Client: The target is a DUF3630 domain-containing protein from Alteromonadaceae, and the binder is a 91-residue minibinder.

Target sequence: MQQLTTQSLTEALSLSDNGQLMINLPLPATPLAFTRLCEGLGKVFDQPPTELEWGADRAQARYLLPDMDLLLQAEWLCEAMWLTPSGYTQDYQNATEALQALLCRVANE

Starting design: QFVRLSRMERDFIFYVRLGEQIAERLDGLLESASPALRARIRAVKEELRSALAEVDEAEGDEERAYALARERIYGRTYQDLRSIVREIRAQ

Predicted starting complex, target first:
């Protein structure tokens, strides 16, 4: 079992060709595993997860960062987990730029 | 400062991003699909394309765009994907 270290979680993040920030890890099998993943990513982002929701086909969480409102989505039918901003400072021209800045920031920590 | 979106606006973003993930999942399934299933997958892809176009045309009417995304992407094409995946797993 891979440990959910800050380094391993950061290494699992990549920006897709479509500009989505993918979380390249196996989808969690239980609500506890999902919570642990979200808490680990909270350490990567230096903000705790909020609004955690676990459902039959999907799960979600939210991170209130200083420069963006970040949504985590896990979806079992598509077998995918990703992050998307639902809002970001005007310093970014678009969501992809906000995500690239986030990725660069967390990789340098 | 920036504006944080309402729950409805966040759900809308989810449905649109979900549509993108559905399209990628369908493309992956085409490679191993039987001829009949391939036809079904292509029909769902066209329905998804149409749904995304209609959502784009509703830009400026947030409530209508949300309703279209929720109903046509999540309520229709996502459920079709679920049916396709269940059929593949039964083979």
């Amino acid at each position: 079992m891979q440990q959910l270290t800050t380094q391993s979680l950061t290494e699992a993040l990549s920006l897709s060709d479509n500009g989505q920030l993918m979380i390249n890890l196996p989808l969690p099998a239980t609500p506890l595993a999902f919570t642990r993943l979200c808490e680990g990513l909270g350490k990567v982002f230096d903000q705790p997860p909020t609004e955690l929701e676990w459902g039959a086909d999907r799960a979600q969480a939210r991170y209130l960062l200083p420069d963006m409102d970040l949504l985590l989505q896990a979806e079992w039918l598509c077998e995918a987990m990703w992050l998307t901003p639902s809002g970001y400072t005007q310093d970014y021209q678009n969501a992809t730029e906000a995500l690239q800045a986030l990725l660069c920031r967390v990789a340098n920590e | 400062q920036f504006v944080r979106l309402s729950r409805m606006e966040r759900d809308f973003i989810f449905y649109v991003r979900l549509g993108e993930q559905i399209a990628e999942r369908l493309d992956g399934l085409l490679e191993s699909a039987s001829p009949a299933l391939r036809a079904r997958i292509r029909a769902v892809k066209e329905e998804l394309r149409s749904a995304l176009a209609e959502v784009d045309e509703a830009e400026g009417d947030e409530e209508r765009a949300y309703a279209l995304a929720r109903e046509r992407i999540y309520g229709r094409t996502y459920q079709d994907l679920r049916s396709i995946v269940r059929e593949i797993r039964a083979q």

How does the binder sit?

Consultant: Every structure and outcome here comes from computation, with no binding measurements behind it. The binder's first helix lies across the target's strands, with binder Phe14 against target Arg58, Gln73 and Trp82. Its N-terminal loop reaches the target around Met68 and Tyr88, and its third helix meets target Asp57, Glu75 and Leu77. Each trial makes one swap in the parent, the best design so far, beginning with this one.

Client: What does R82H do?

Consultant: It is predicted to diminish binding. Binder Arg82, on the third helix, forms a salt bridge with target Asp57. Histidine, shorter and mostly neutral, rests against target Leu77 instead, which apparently does not make up for the lost charge pair.

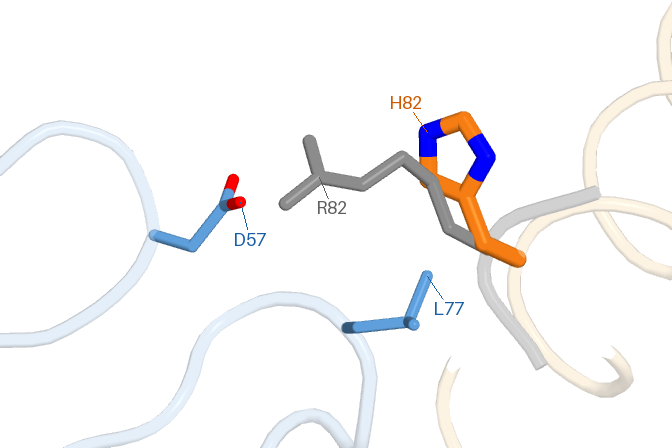
R82H beside target Asp57 and Leu77, with the old side chain gray, the new one orange and target residues blue. Here and below, any dashes link polar atoms that lie close in one sampled model; a bond that most other predictions lack is treated as absent in the text.

Client: And Q21K, on the first helix?

Consultant: Predicted binding is reduced. Binder Gln21 hydrogen-bonds to target Gln20 and touches Cys78 and Trp82. Lysine loses the bond while adding contact with target Met22 and Ala80. A charge may be unwelcome in this largely nonpolar patch.

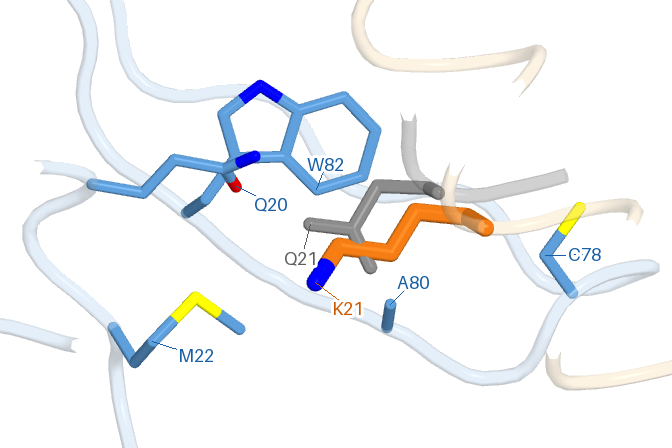
Q21K with target Gln20, Met22, Cys78, Ala80 and Trp82.

Client: What about L30P?

Consultant: Predicted binding is essentially unchanged. Neither leucine nor proline at this first-helix position makes lasting contact with the target. Proline often disrupts helices, but no cost is apparent here, and the parent keeps leucine.

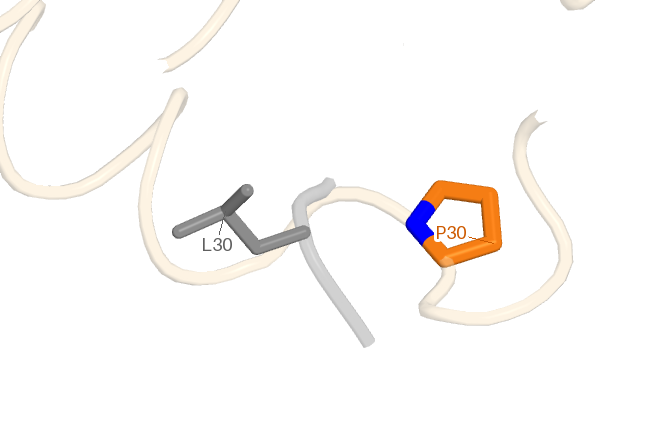
L30P, with the old binder overlaid on the new pose and no target residue near enough to show.

Client: How does L18R fare?

Consultant: It is a much poorer predicted binder. Binder Leu18, on the first helix, lies against target Glu75. Arginine gains a salt bridge to that glutamate but comes close to target Arg58, while binder Arg7 and Arg10 lose their bridges to target Glu53 and Glu51. Repulsion and a shifted helix could outweigh the new pair.

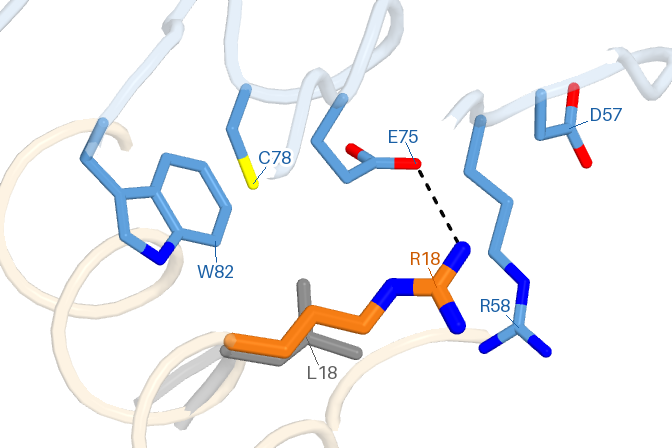
L18R among target Asp57, Arg58, Glu75, Cys78 and Trp82.

Client: What happens with R82N?

Consultant: This swap is expected to hurt. Like histidine, asparagine touches target Leu77 and gives up the bridge to Asp57; binder Arg7 also loses its bridge. Together, the two variants suggest that position 82 needs a long, positive side chain.

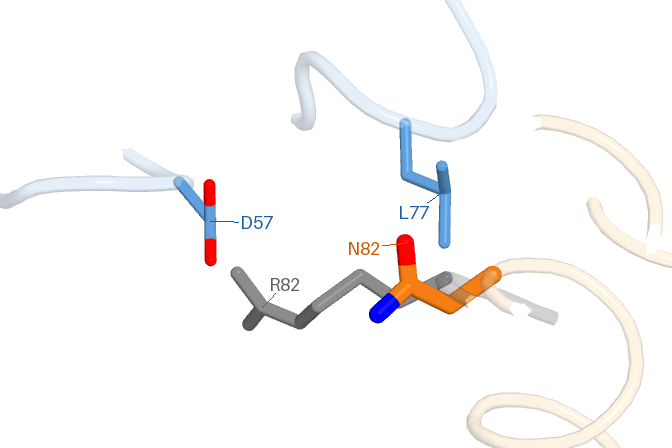
R82N near target Asp57 and Leu77.

Client: And R7Y?

Consultant: Predicted binding is reduced. Binder Arg7, early in the first helix, pairs with target Glu53, whereas tyrosine finds no stable partner. An uncharged ring seems a poor match for this acidic loop.

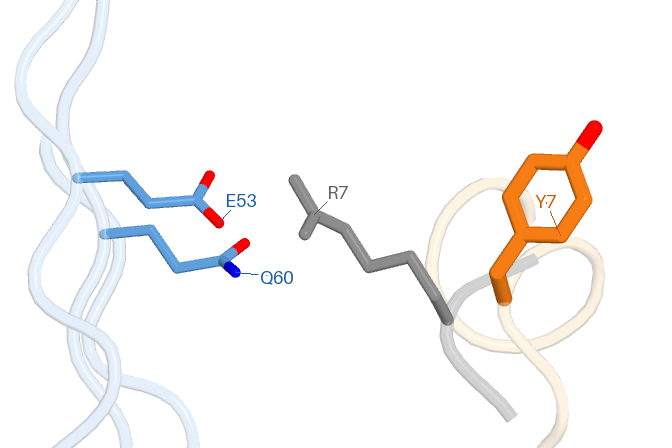
R7Y with target Glu53 and Gln60.

Client: What does Y78F do on the third helix?

Consultant: It is predicted to diminish binding. Binder Tyr78 lies against target Glu75 and Leu77 and hydrogen-bonds to Glu75. Phenylalanine keeps both contacts but lacks the hydroxyl, so the missing bond is the likely cost, though binder Arg7's bridge also disappears.

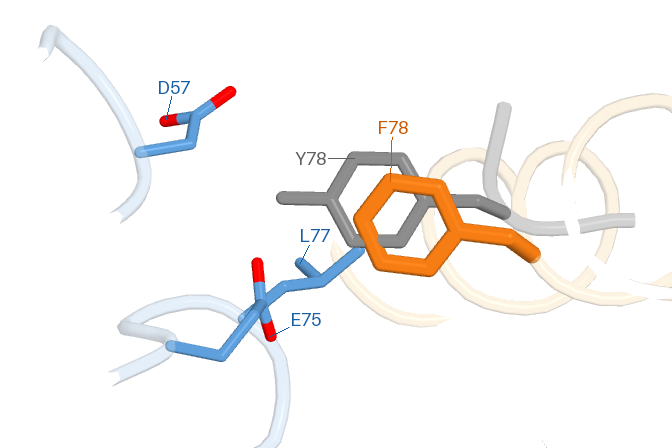
Y78F beside target Asp57, Glu75 and Leu77.

Client: How about L81Q, on the same helix?

Consultant: Predicted binding is sharply reduced. Binder Leu81 meets target Leu77, and so does glutamine, so the contacts alone do not explain the drop. Perhaps a polar amide spoils a hydrophobic pairing, or unsettles the binder's own packing.

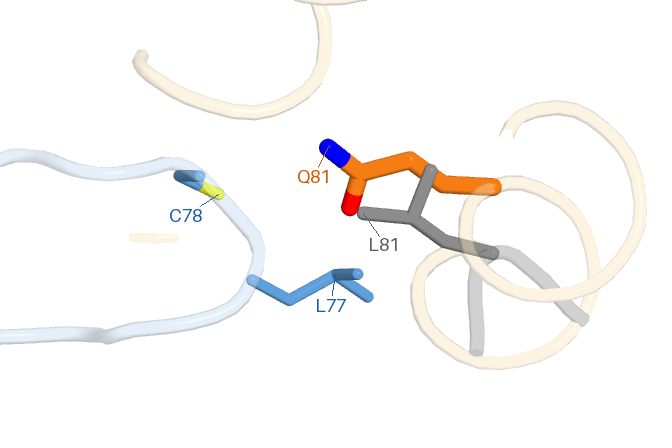
L81Q next to target Leu77 and Cys78.

Client: And E20G?

Consultant: That is expected to hurt. Binder Glu20 hydrogen-bonds to target Gln20, and glycine has no side chain to do so. The salt bridges from binder Arg7 and Arg10 go too, possibly because glycine loosens the first helix.

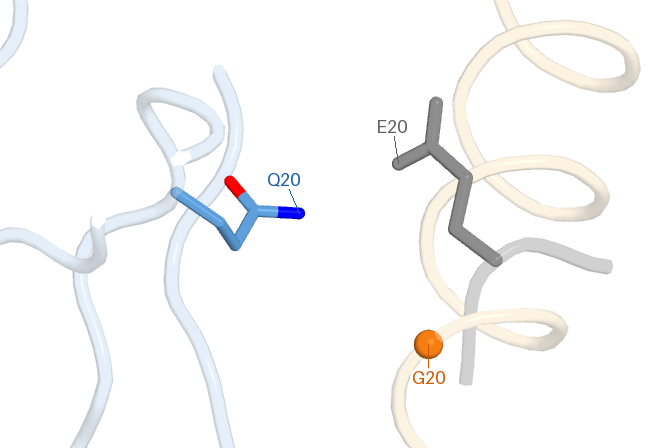
E20G opposite target Gln20.

Client: What comes of Y78G?

Consultant: It makes a far poorer predicted binder. Glycine loses the bond to target Glu75 and only grazes Leu77, and binder Val85 also loses touch with Leu77. Since phenylalanine costs less, tyrosine's ring and hydroxyl probably both contribute.

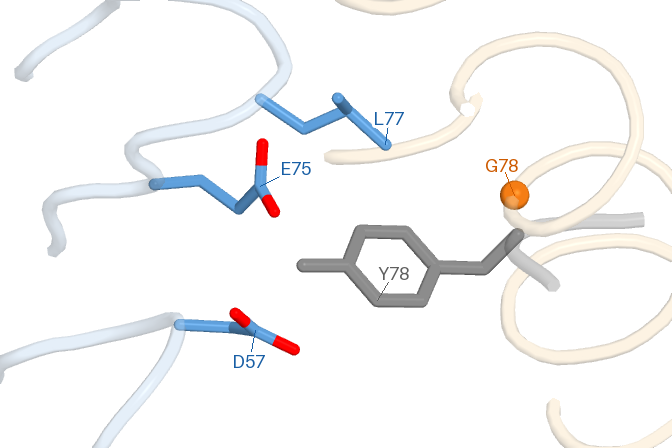
Y78G with target Asp57, Glu75 and Leu77.

Client: What about L5P, in the N-terminal loop?

Consultant: It is predicted to boost binding greatly. Binder Leu5 touches target Ser86; proline keeps that contact and adds Asp69. Next door, binder Arg4 gains a salt bridge to target Asp69 and a hydrogen bond to the backbone of Met68. Proline restricts the backbone, so it may hold the loop where Arg4 can engage. The L5P design becomes the parent.

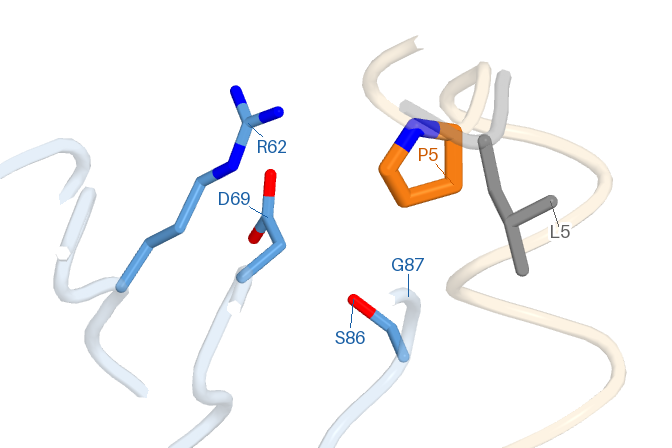
L5P among target Arg62, Asp69, Ser86 and Gly87.

Client: And F2P on that parent?

Consultant: Predicted binding stays about level. Binder Phe2 nestles against target Asp67, Met68, Gly87, Tyr88 and Thr89. Proline covers much the same surface, trading Gly87 for Pro66, so an aromatic ring seems unnecessary. The parent keeps phenylalanine.

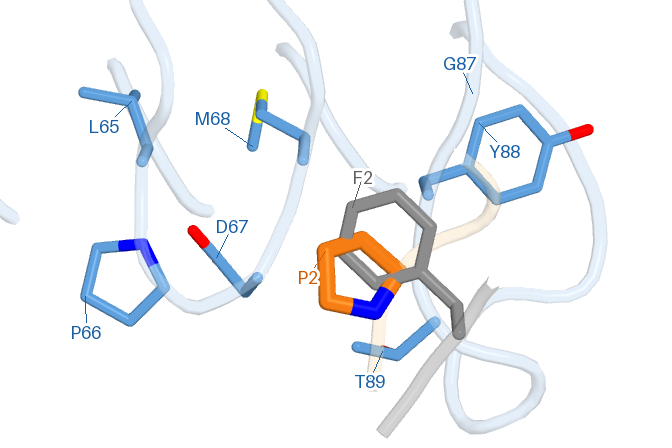
F2P with target Leu65, Pro66, Asp67, Met68, Gly87, Tyr88 and Thr89.

Client: What does G28R do?

Consultant: It leaves predicted binding about the same. Binder Gly28, on the first helix, has no regular contact with the target. Arginine reaches the backbone of target Cys78, but a hydrogen bond at the rim may gain little over one to water. The swap is not kept.

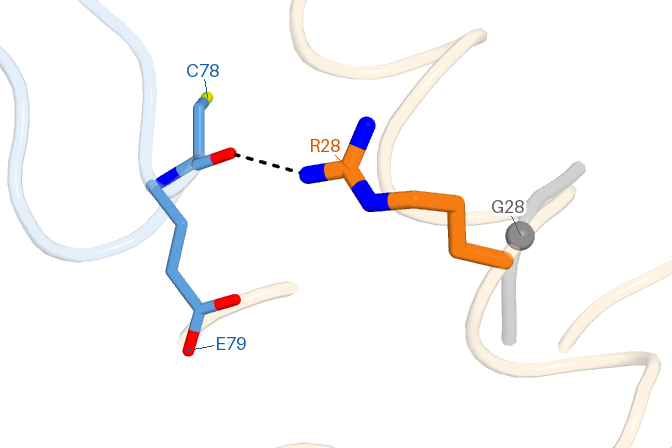
G28R near target Cys78 and Glu79.

Client: How does L18F fare?

Consultant: It is a poorer predicted binder than the parent. Phenylalanine keeps leucine's contact with target Glu75 and adds Cys78, but binder Phe14 loses contact with target Trp82. Both this ring and the earlier arginine are larger than leucine, so space may be tight.

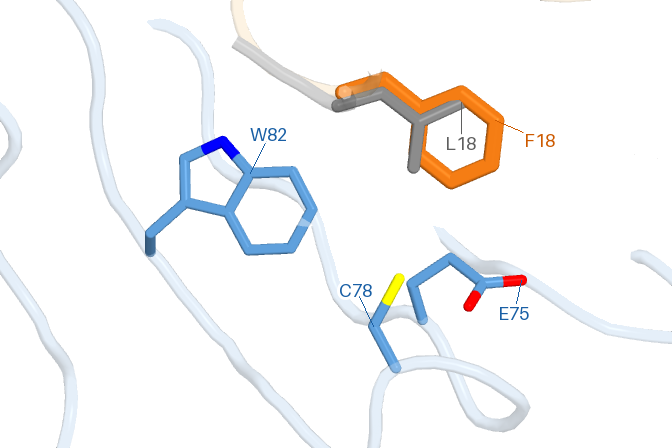
L18F beside target Glu75, Cys78 and Trp82.

Client: And Q21V?

Consultant: Predicted binding is more or less unchanged. Valine gives up glutamine's bond to target Gln20 and its contact with Met22, while staying against Cys78 and Trp82. The bond therefore looks dispensable, which points to lysine's charge or length as its problem, although the parents differ. Glutamine stays.

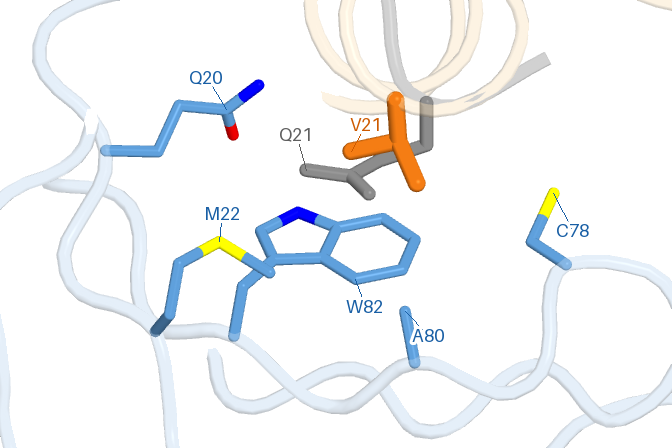
Q21V with target Gln20, Met22, Cys78, Ala80 and Trp82.

Client: What happens with F2R?

Consultant: This is expected to hurt. Of phenylalanine's partners, arginine merely brushes target Gly87 and Tyr88, and binder Arg4 loses its links to target Met68 and Asp69. Given that proline is tolerated, a nonpolar side chain here probably helps seat the loop.

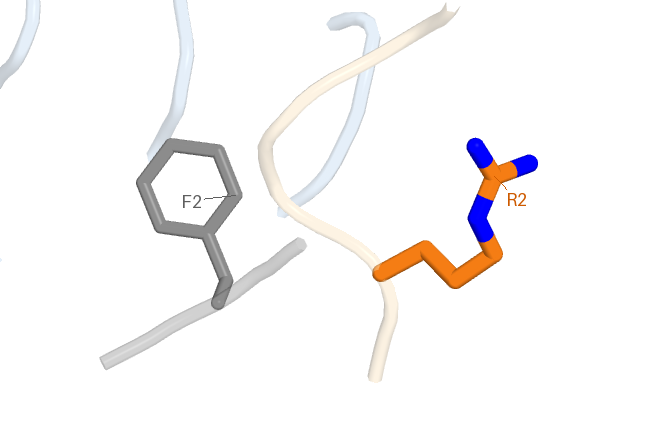
F2R, with the old binder overlaid on the new pose and no target residue close enough to show.

Client: And R4I?

Consultant: Predicted binding is reduced. In the parent, binder Arg4 lies along target Leu64, bridges to Asp69 and hydrogen-bonds to the backbones of Leu65 and Met68. Isoleucine can make none of those bonds and only skims Arg62 and Leu64. That supports the idea that L5P works partly through Arg4.

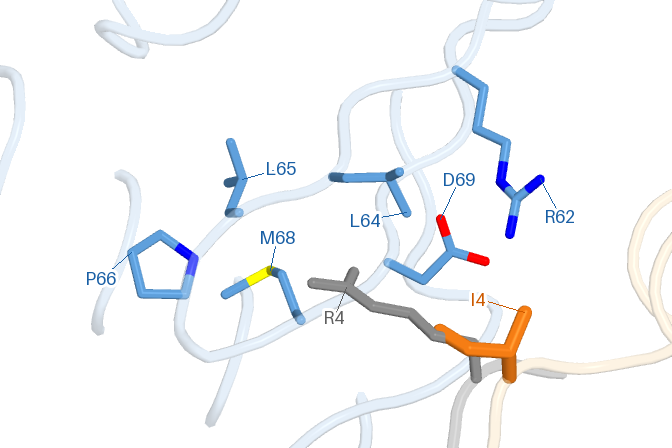
R4I among target Arg62, Leu64, Leu65, Pro66, Met68 and Asp69.

Client: What about Y74A, on the third helix?

Consultant: Predicted binding is improved. Binder Tyr74 has only a glancing contact with target Arg58, and alanine has no consistent contact at all. No contacts are gained elsewhere, so the reason is unclear; less crowding or alanine's preference for helices might contribute. This swap is carried forward.

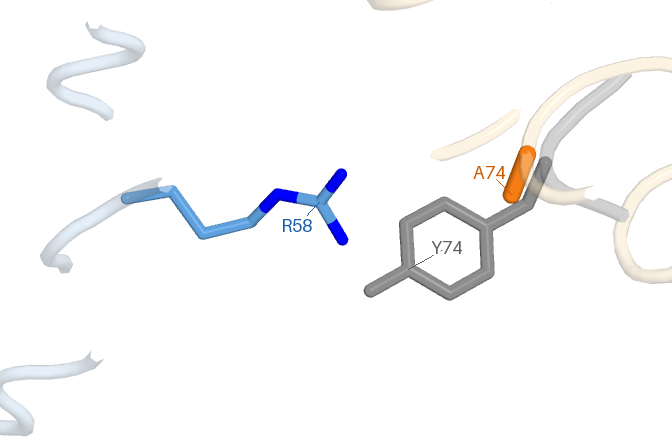
Y74A near target Arg58.

Client: Which design is best overall?

Consultant: The one with L5P+Y74A, a far better predicted binder than the start, with a confidently modelled interface.

Final design: QFVRPSRMERDFIFYVRLGEQIAERLDGLLESASPALRARIRAVKEELRSALAEVDEAEGDEERAYALARERIAGRTYQDLRSIVREIRAQ

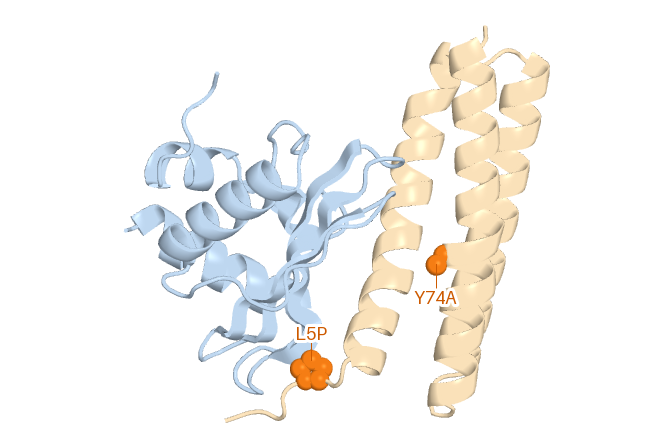
The whole final complex, with the target pale blue, the binder pale orange and the side chains changed by L5P+Y74A as orange spheres.

Client: So what does this target want from a binder?

Consultant: In the binder's N-terminal loop, the predictions favor phenylalanine or proline at position 2, arginine at 4 to engage target Asp69 and the nearby backbone, and proline at 5.

On the first helix, they favor Arg7 facing target Glu53, leucine at 18, Glu20 facing target Gln20, and a neutral residue such as glutamine or valine at 21. Binder Arg10, Phe14 and Arg25 also sit in the interface, but no swap tests them.

On the third helix, they favor Tyr78 with its ring and hydroxyl against target Glu75, hydrophobic Leu81 against target Leu77, Arg82 paired with target Asp57, and alanine over tyrosine at 74.

They disfavor positive charge at binder positions 2, 18 and 21, extra bulk at 18, a polar side chain at 81, glycine at 20 or 78, and uncharged replacements for the arginines at 4, 7 and 82.